# Edits to a minibinder against a Geodermatophilaceae cupredoxin domain-containing protein

The target is a cupredoxin domain-containing protein from Geodermatophilaceae.

Target sequence: MRRWRRGRGAAVAGVALLAVTAGCGGQQPGAARSSASRSVTVEADGTQVIALGETDQYRFTPEEPHVHPGPVRIDFRNTSTTNTHSLAFKPGGPTAEIPFVNPGEKKSIKFDIQTPGEYRFFCTFHESLGQRGVLVVDPS

Starting binder sequence: DLVEDLRRTVRELVELALSSDDPAEVRAAFRRGYPRLVAATRRMTDDQRPEVSRLFRLYQELRDAFERGRIREFARAYRAQ

The two are predicted to dock like this:
């Protein structure tokens, strides 16, 4: 079957996100993170574990997890009933990916990241619907 | 062949979308096809993964078009290739 292209641009997203972390007045610890702080825990060996989710609303939770340089594991749990999701980073981020997480499954990836910055991630099936996020690696 | 079975599943959805005037019939076909795509992601080899991903994306695009009332437009584009 030849490529039908529905003019969708990868661009769209539409949801312009300006996902802002700017709401925090002096610091980050308390504010933007209410959900992000609770979804990141640190194991005894220093691994920073992000509990990532999605429930058929085409949005990762959290959308902007914060870690610092060091080892990271993302545990992605799909609690949806009708959609399969995935997790990948844009070029320049981690190369680890989760190609398929079917309804009710949990899958994990691990990687080490040492350079502070923002690393965008997305679902390869639902990026155009807004299923994107940013891994924020804060300076130590 | 797992990839060819999925290609057939998607092709059958396209043909049904073009031949049926009954949305319930089309919706039922999507419900029957989804478990086949799910099963494929559990049985595929690494060599098959790119094509299974592409077929899964196509399936979801067709389902989204169906929910917006535009599936015939998309299905016609496929058949005209």
């Amino acid at each position: 079957m030849r490529r039908w292209r529905r003019g969708r641009g990868a661009a769209v997203a539409g949801v312009a996100l300006l996902a802002v972390t700017a709401g925090c007045g002096g610091q980050q610890p308390g504010a933007a993170r209410s959900s992000a702080s609770r979804s990141v825990t640190v194991e005894a060996d220093g691994t920073q574990v992000i509990a990532l989710g999605e429930t058929d609303q085409y949005r990762f939770t959290p959308e902007e997890p914060h870690v610092h340089p060091g080892p990271v594991r993302i545990d992605f749990r799909n609690t949806s009933t009708t959609n399969t999701h995935s997790l990948a980073f844009k070029p320049g981020g981690p190369t680890a990916e989760i190609p398929f997480v079917n309804p009710g499954e949990k899958k994990s990836i691990k990687f080490d990241i040492q350079t502070p910055g923002e690393y965008r991630f997305f679902c390869t099936f639902h990026e155009s619907l807004g299923q994107r996020g940013v891994l924020v690696v804060d300076p130590s | 062949d797992l990839v060819e079975d999925l290609r057939r599943t998607v092709r059958e959805l396209v043909e049904l979308a073009l031949s049926s005037d009954d949305p319930a019939e089309v919706r039922a076909a999507f419900r029957r096809g989804y478990p086949r795509l799910v099963a494929a992601t559990r049985r595929m080899t690494d060599d098959q993964r790119p094509e299974v991903s592409r077929l899964f994306r196509l399936y979801q695009e067709l389902r989204d078009a169906f929910e917006r009332g535009r599936i015939r437009e998309f299905a016609r584009a496929y058949r005209a290739q």

All structures and binding effects described here are predicted by computation rather than measured in the laboratory.

## Step 1: M44S

Binder M44, in the loop between helices 2 and 3, rests against target F100. M44S is predicted to disfavor binding relative to the starting design and is not kept. The variant has no reliable bound structure. Serine is probably too short and polar to cover the phenyl ring.

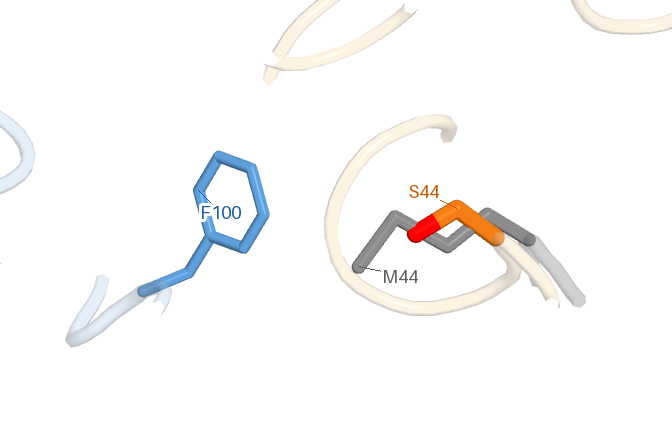
M44S overlaid on the earlier pose near target F100, with the old side chain gray, the new one orange and target residues blue. In every panel, a dashed line is a polar contact in that particular model; the text counts only contacts that most of the models share.

## Step 2: L58A

L58, in binder helix 3, makes no persistent target contact. Compared with the best design so far, L58A produces roughly equivalent predicted binding and is set aside. Alanine makes no lasting contact either, suggesting that the interface does not need bulk here.

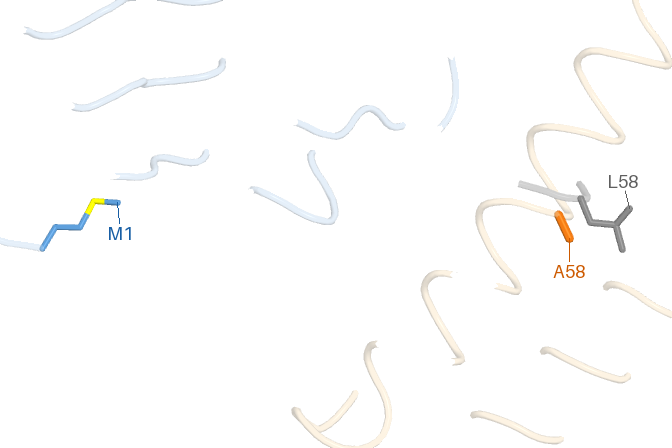
L58A, shown with target M1.

## Step 3: E61L

E61, also in helix 3, has no stable partner on the target. With E61L, the modeled binder holds the target about as firmly, and the edit is not retained. Leucine finds no partner, the pose shifts, and binder R57 loses its hydrogen bond to the target T124 backbone. That bond may contribute little.

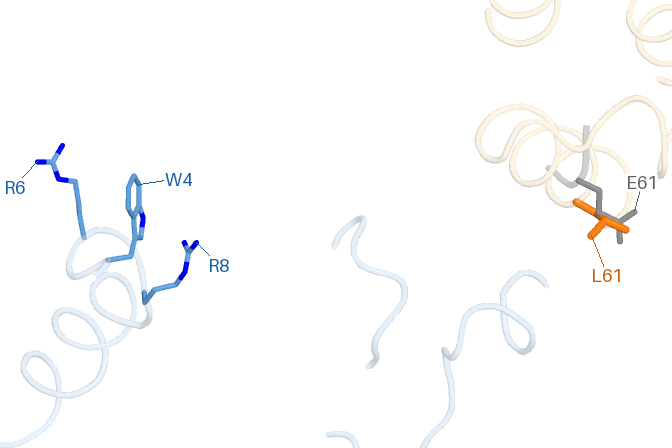
E61L, shown with target W4, R6 and R8.

## Step 4: Y78E

Y78, in binder helix 4, does not consistently touch the target. Y78E is modeled and appears to leave binding essentially unaffected, so tyrosine stays. Although the pose moves, glutamate also remains unengaged, which may explain why the added charge matters little.

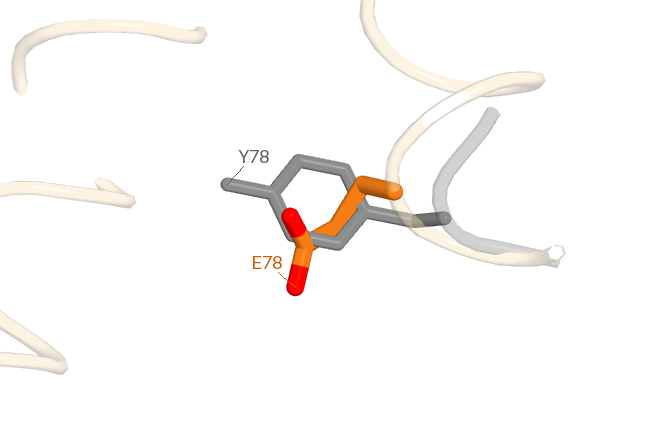
Y78E, with the old binder overlaid on the new pose and no target residue close enough to draw.

## Step 5: Y34S

Y34, in binder helix 2, lies against target T82, N83 and P103 and hydrogen-bonds to both the backbone and side chain of T84. Predicted affinity falls with Y34S, and the edit is dropped. No dependable pose emerges. Serine retains a hydroxyl but probably lacks the reach and ring surface that these contacts require.

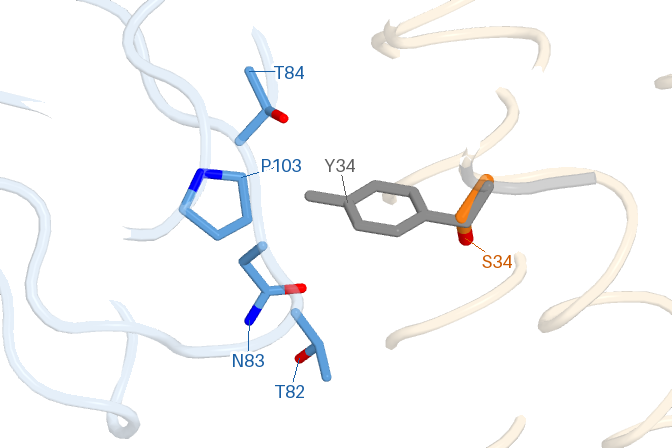
Y34S, shown with target T82, N83, T84 and P103.

## Step 6: R63F

R63, in binder helix 3, hydrogen-bonds to target N83 and the backbone of T82. With R63F, the binder is expected to bind less strongly, so arginine remains. The variant's placement is uncertain. A phenyl ring cannot donate hydrogen bonds, a likely drawback beside this polar loop.

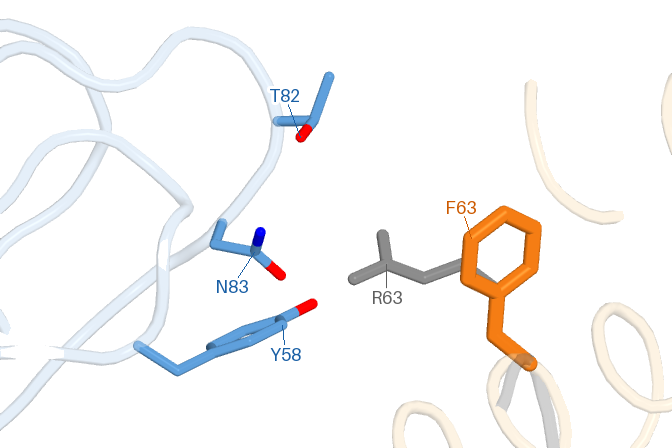
R63F overlaid on the earlier pose near target Y58, T82 and N83.

## Step 7: F56Y

F56, in binder helix 3, packs against target T84 and F100. F56Y is predicted to disfavor binding and is discarded. The complex cannot be modeled with confidence. The only addition is a hydroxyl, which may crowd the site or be buried without a partner.

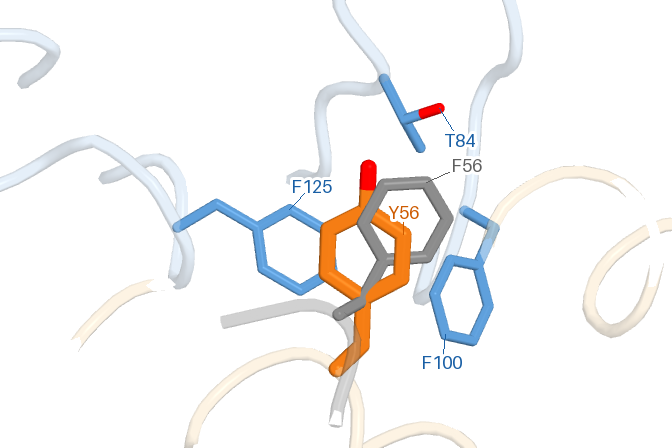
F56Y, shown with target T84, F100 and F125.

## Step 8: R63L

R63L puts a branched aliphatic side chain in place of the binder arginine that bonds to target T82 and N83. It produces looser predicted binding than the best design so far and is not kept. No reliable pose is found. Leucine is smaller than phenylalanine, so the missing hydrogen bonds seem a better explanation than ring bulk alone.

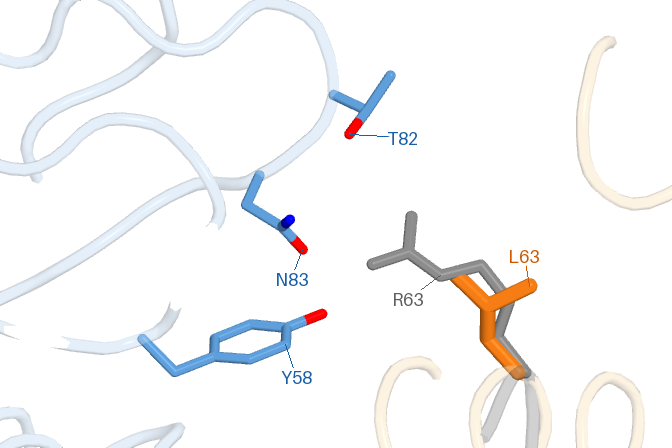
R63L overlaid on the earlier pose near target Y58, T82 and N83.

## Step 9: R63Y

R63Y offers target T82 and N83 a phenolic hydroxyl in place of arginine's guanidinium group. The modeled binder holds the target less firmly, and the edit is dropped. Its pose is again unresolved. Together, the three replacements suggest that this site favors arginine's flexible reach, multiple donors or positive charge.

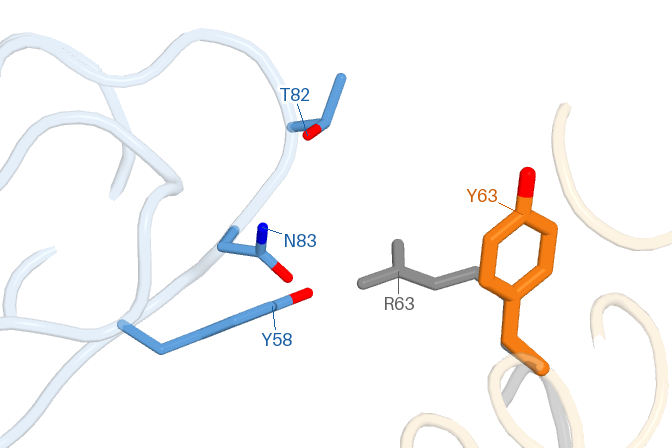
R63Y overlaid on the earlier pose near target Y58, T82 and N83.

## Step 10: Q60Y

Q60, in binder helix 3, only grazes target N83, T84, F125 and H126. Q60Y is modeled and appears to enhance binding greatly, making this variant the best design so far.

Y60 packs against F125 and H126 and hydrogen-bonds to the T84 backbone. Binder F56 also gains contact with target F125, while binder R57 trades its backbone hydrogen bond at target T124 for packing. Tyrosine probably fills an underused space, with its ring against the aromatic pair and its hydroxyl anchored to the neighboring loop.

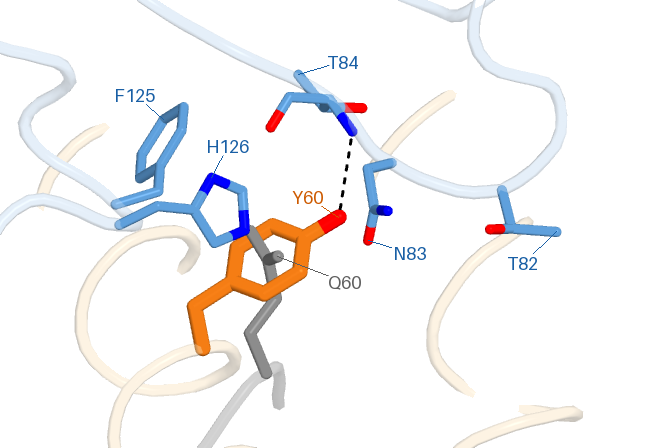
Q60Y, shown with target T82, N83, T84, F125 and H126.

## Step 11: P50A

P50, in binder helix 3, has no sustained target contact. Predicted affinity drops sharply with P50A relative to the Q60Y design, so proline stays. The variant has no trustworthy pose, and direct contacts do not explain the loss. Proline's constrained backbone may help set the shape of this early part of the helix.

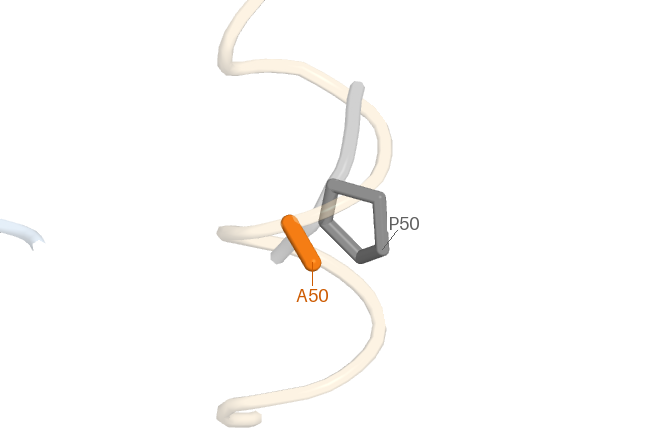
P50A overlaid on the earlier pose, with no target residue close enough to draw.

## Step 12: F56M

Binder F56 now touches target T84, F100 and F125. With F56M, the binder is expected to bind about as strongly, and the edit is not adopted.

Methionine keeps all three contacts. Binder Y60 adds a hydrogen bond to the target T82 backbone and packing against N83, and binder D64 meets target L129, while binder R57 leaves target T124. Taken with F56Y, this suggests that position 56 needs a well-fitting nonpolar group, which need not be aromatic.

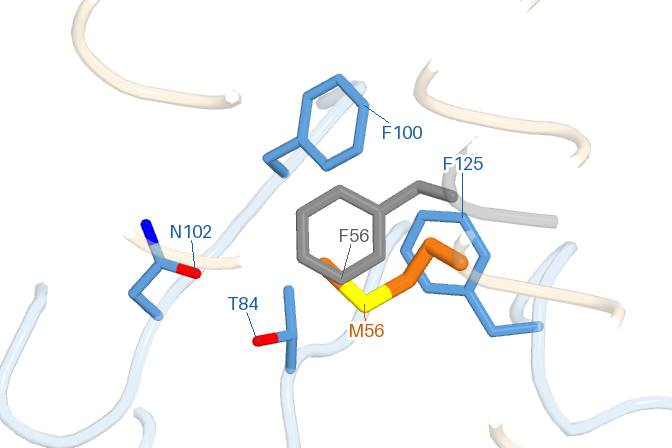
F56M, shown with target T84, F100, N102 and F125.

## Step 13: Y60R

Binder Y60 links the target T84 backbone to F125 and H126. Y60R is predicted to strongly disfavor binding and is discarded. No convincing bound arrangement is obtained. Arginine can donate hydrogen bonds, but its flexible, charged side chain probably suits this aromatic patch poorly.

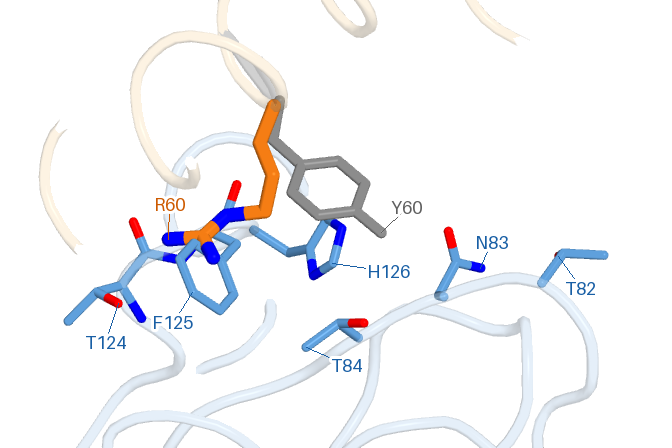
Y60R overlaid on the earlier pose near target T82, N83, T84, T124, F125 and H126.

## Step 14: Y60W

Y60W places a larger ring system where binder Y60 meets target T84, F125 and H126. Compared with the best design so far, it produces much looser predicted binding, so tyrosine is retained.

Tryptophan packs against N83, T84, F125 and H126 but lacks the T84 backbone hydrogen bond, and binder R57 loses its packing against target T124. Aromatic surface alone seems insufficient; tyrosine's size and hydroxyl placement probably both matter.

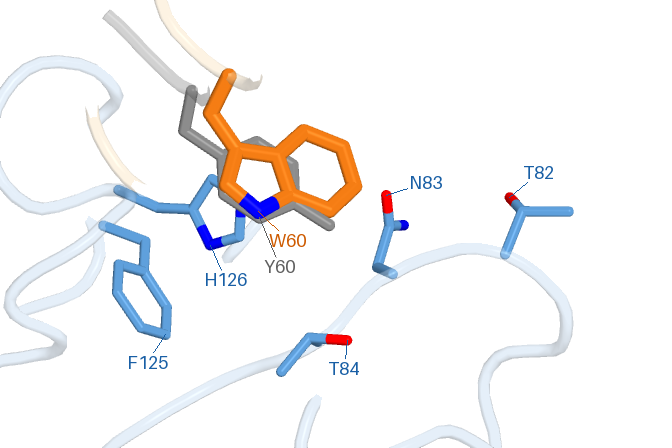
Y60W, shown with target T82, N83, T84, F125 and H126.

## Step 15: D64E

D64, in binder helix 3, makes only glancing contact with S128 and L129 in a target helix. With D64E, the modeled binder holds the target more firmly, and Q60Y+D64E becomes the best design so far. E64 hydrogen-bonds to S128. Since the charge is unchanged, the gain likely comes from the extra methylene bringing the carboxylate within reach.

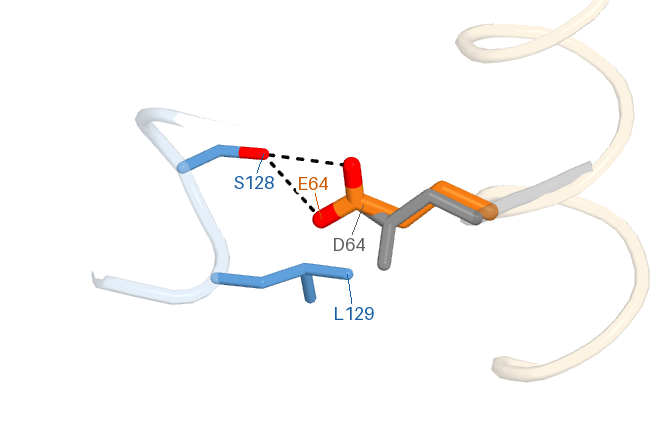
D64E, shown with target S128 and L129.

## Step 16: S53H

S53, in binder helix 3, just brushes target P99, F100 and F125. S53H is modeled and appears to enhance binding, so it is carried forward with Q60Y+D64E. Histidine packs against all three residues and T124, to which it also hydrogen-bonds. The imidazole probably bridges a gap between two target loops that serine is too small to fill.

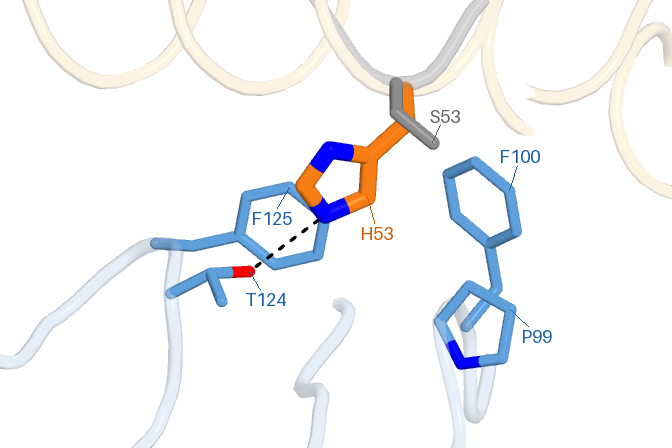
S53H, shown with target P99, F100, T124 and F125.

## Step 17: Y34K

Y34K introduces a long, positively charged side chain where binder Y34 packs against target T82, N83 and P103 and bonds to T84. Predicted affinity declines relative to the best design so far, and the edit is not kept. Lysine makes a hydrogen bond to the T82 backbone but loses tyrosine's packing and T84 bonds. With Y34S, this suggests that neither a hydroxyl nor length alone can replace the phenol ring.

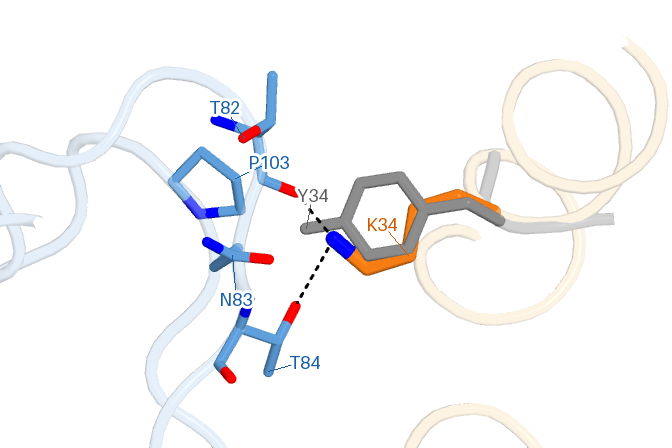
Y34K, shown with target T82, N83, T84 and P103.

## Final design: S53H+Q60Y+D64E

The best design overall carries S53H+Q60Y+D64E. Its predicted binding is far better than that of the starting design, and its interface is modeled with confidence.

Final binder sequence: DLVEDLRRTVRELVELALSSDDPAEVRAAFRRGYPRLVAATRRMTDDQRPEVHRLFRLYYELREAFERGRIREFARAYRAQ

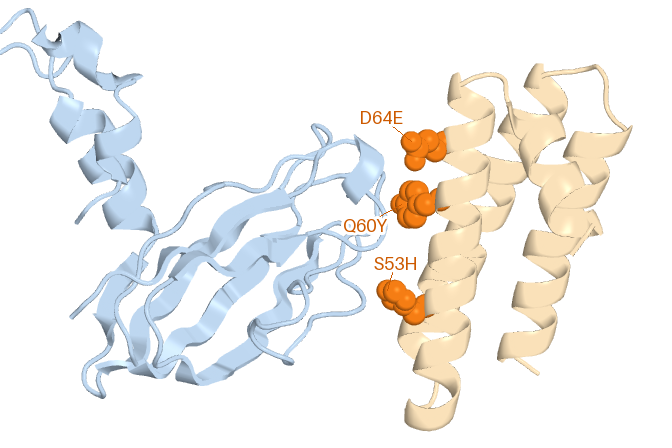
The final complex, with the target pale blue, the binder pale orange and the side chains that differ from the start as orange spheres.

## What the predictions favor against this target

The modeled interface rests on binder helices 2 and 3, which mainly engage target loops. Around target T82 to T84, the predictions favor packing combined with well-placed hydrogen bonds: tyrosine at binder position 34, arginine at 63 to bond with N83, and tyrosine at 60, which also covers target F125 and H126.

Target F100 favors nonpolar cover from binder M44 and from phenylalanine or methionine at 56. Histidine at binder position 53 joins this patch to target T124 and F125, and glutamate at 64 reaches target S128 and L129. Binder V38, T41, R49, V52 and R57 add packing, and binder R42 forms a salt bridge with target E105, but none of these is tested by an edit.

The predictions argue against serine at binder position 44, serine or lysine at 34, tyrosine at 56, arginine or tryptophan at 60, and hydrophobic or aromatic replacements at 63. They also favor keeping P50, despite its lack of steady contact, whereas the edits at 58, 61 and 78 change little. All three predicted gains come from lengthening a side chain that already grazes the target, with chemistry that supplies a new hydrogen bond.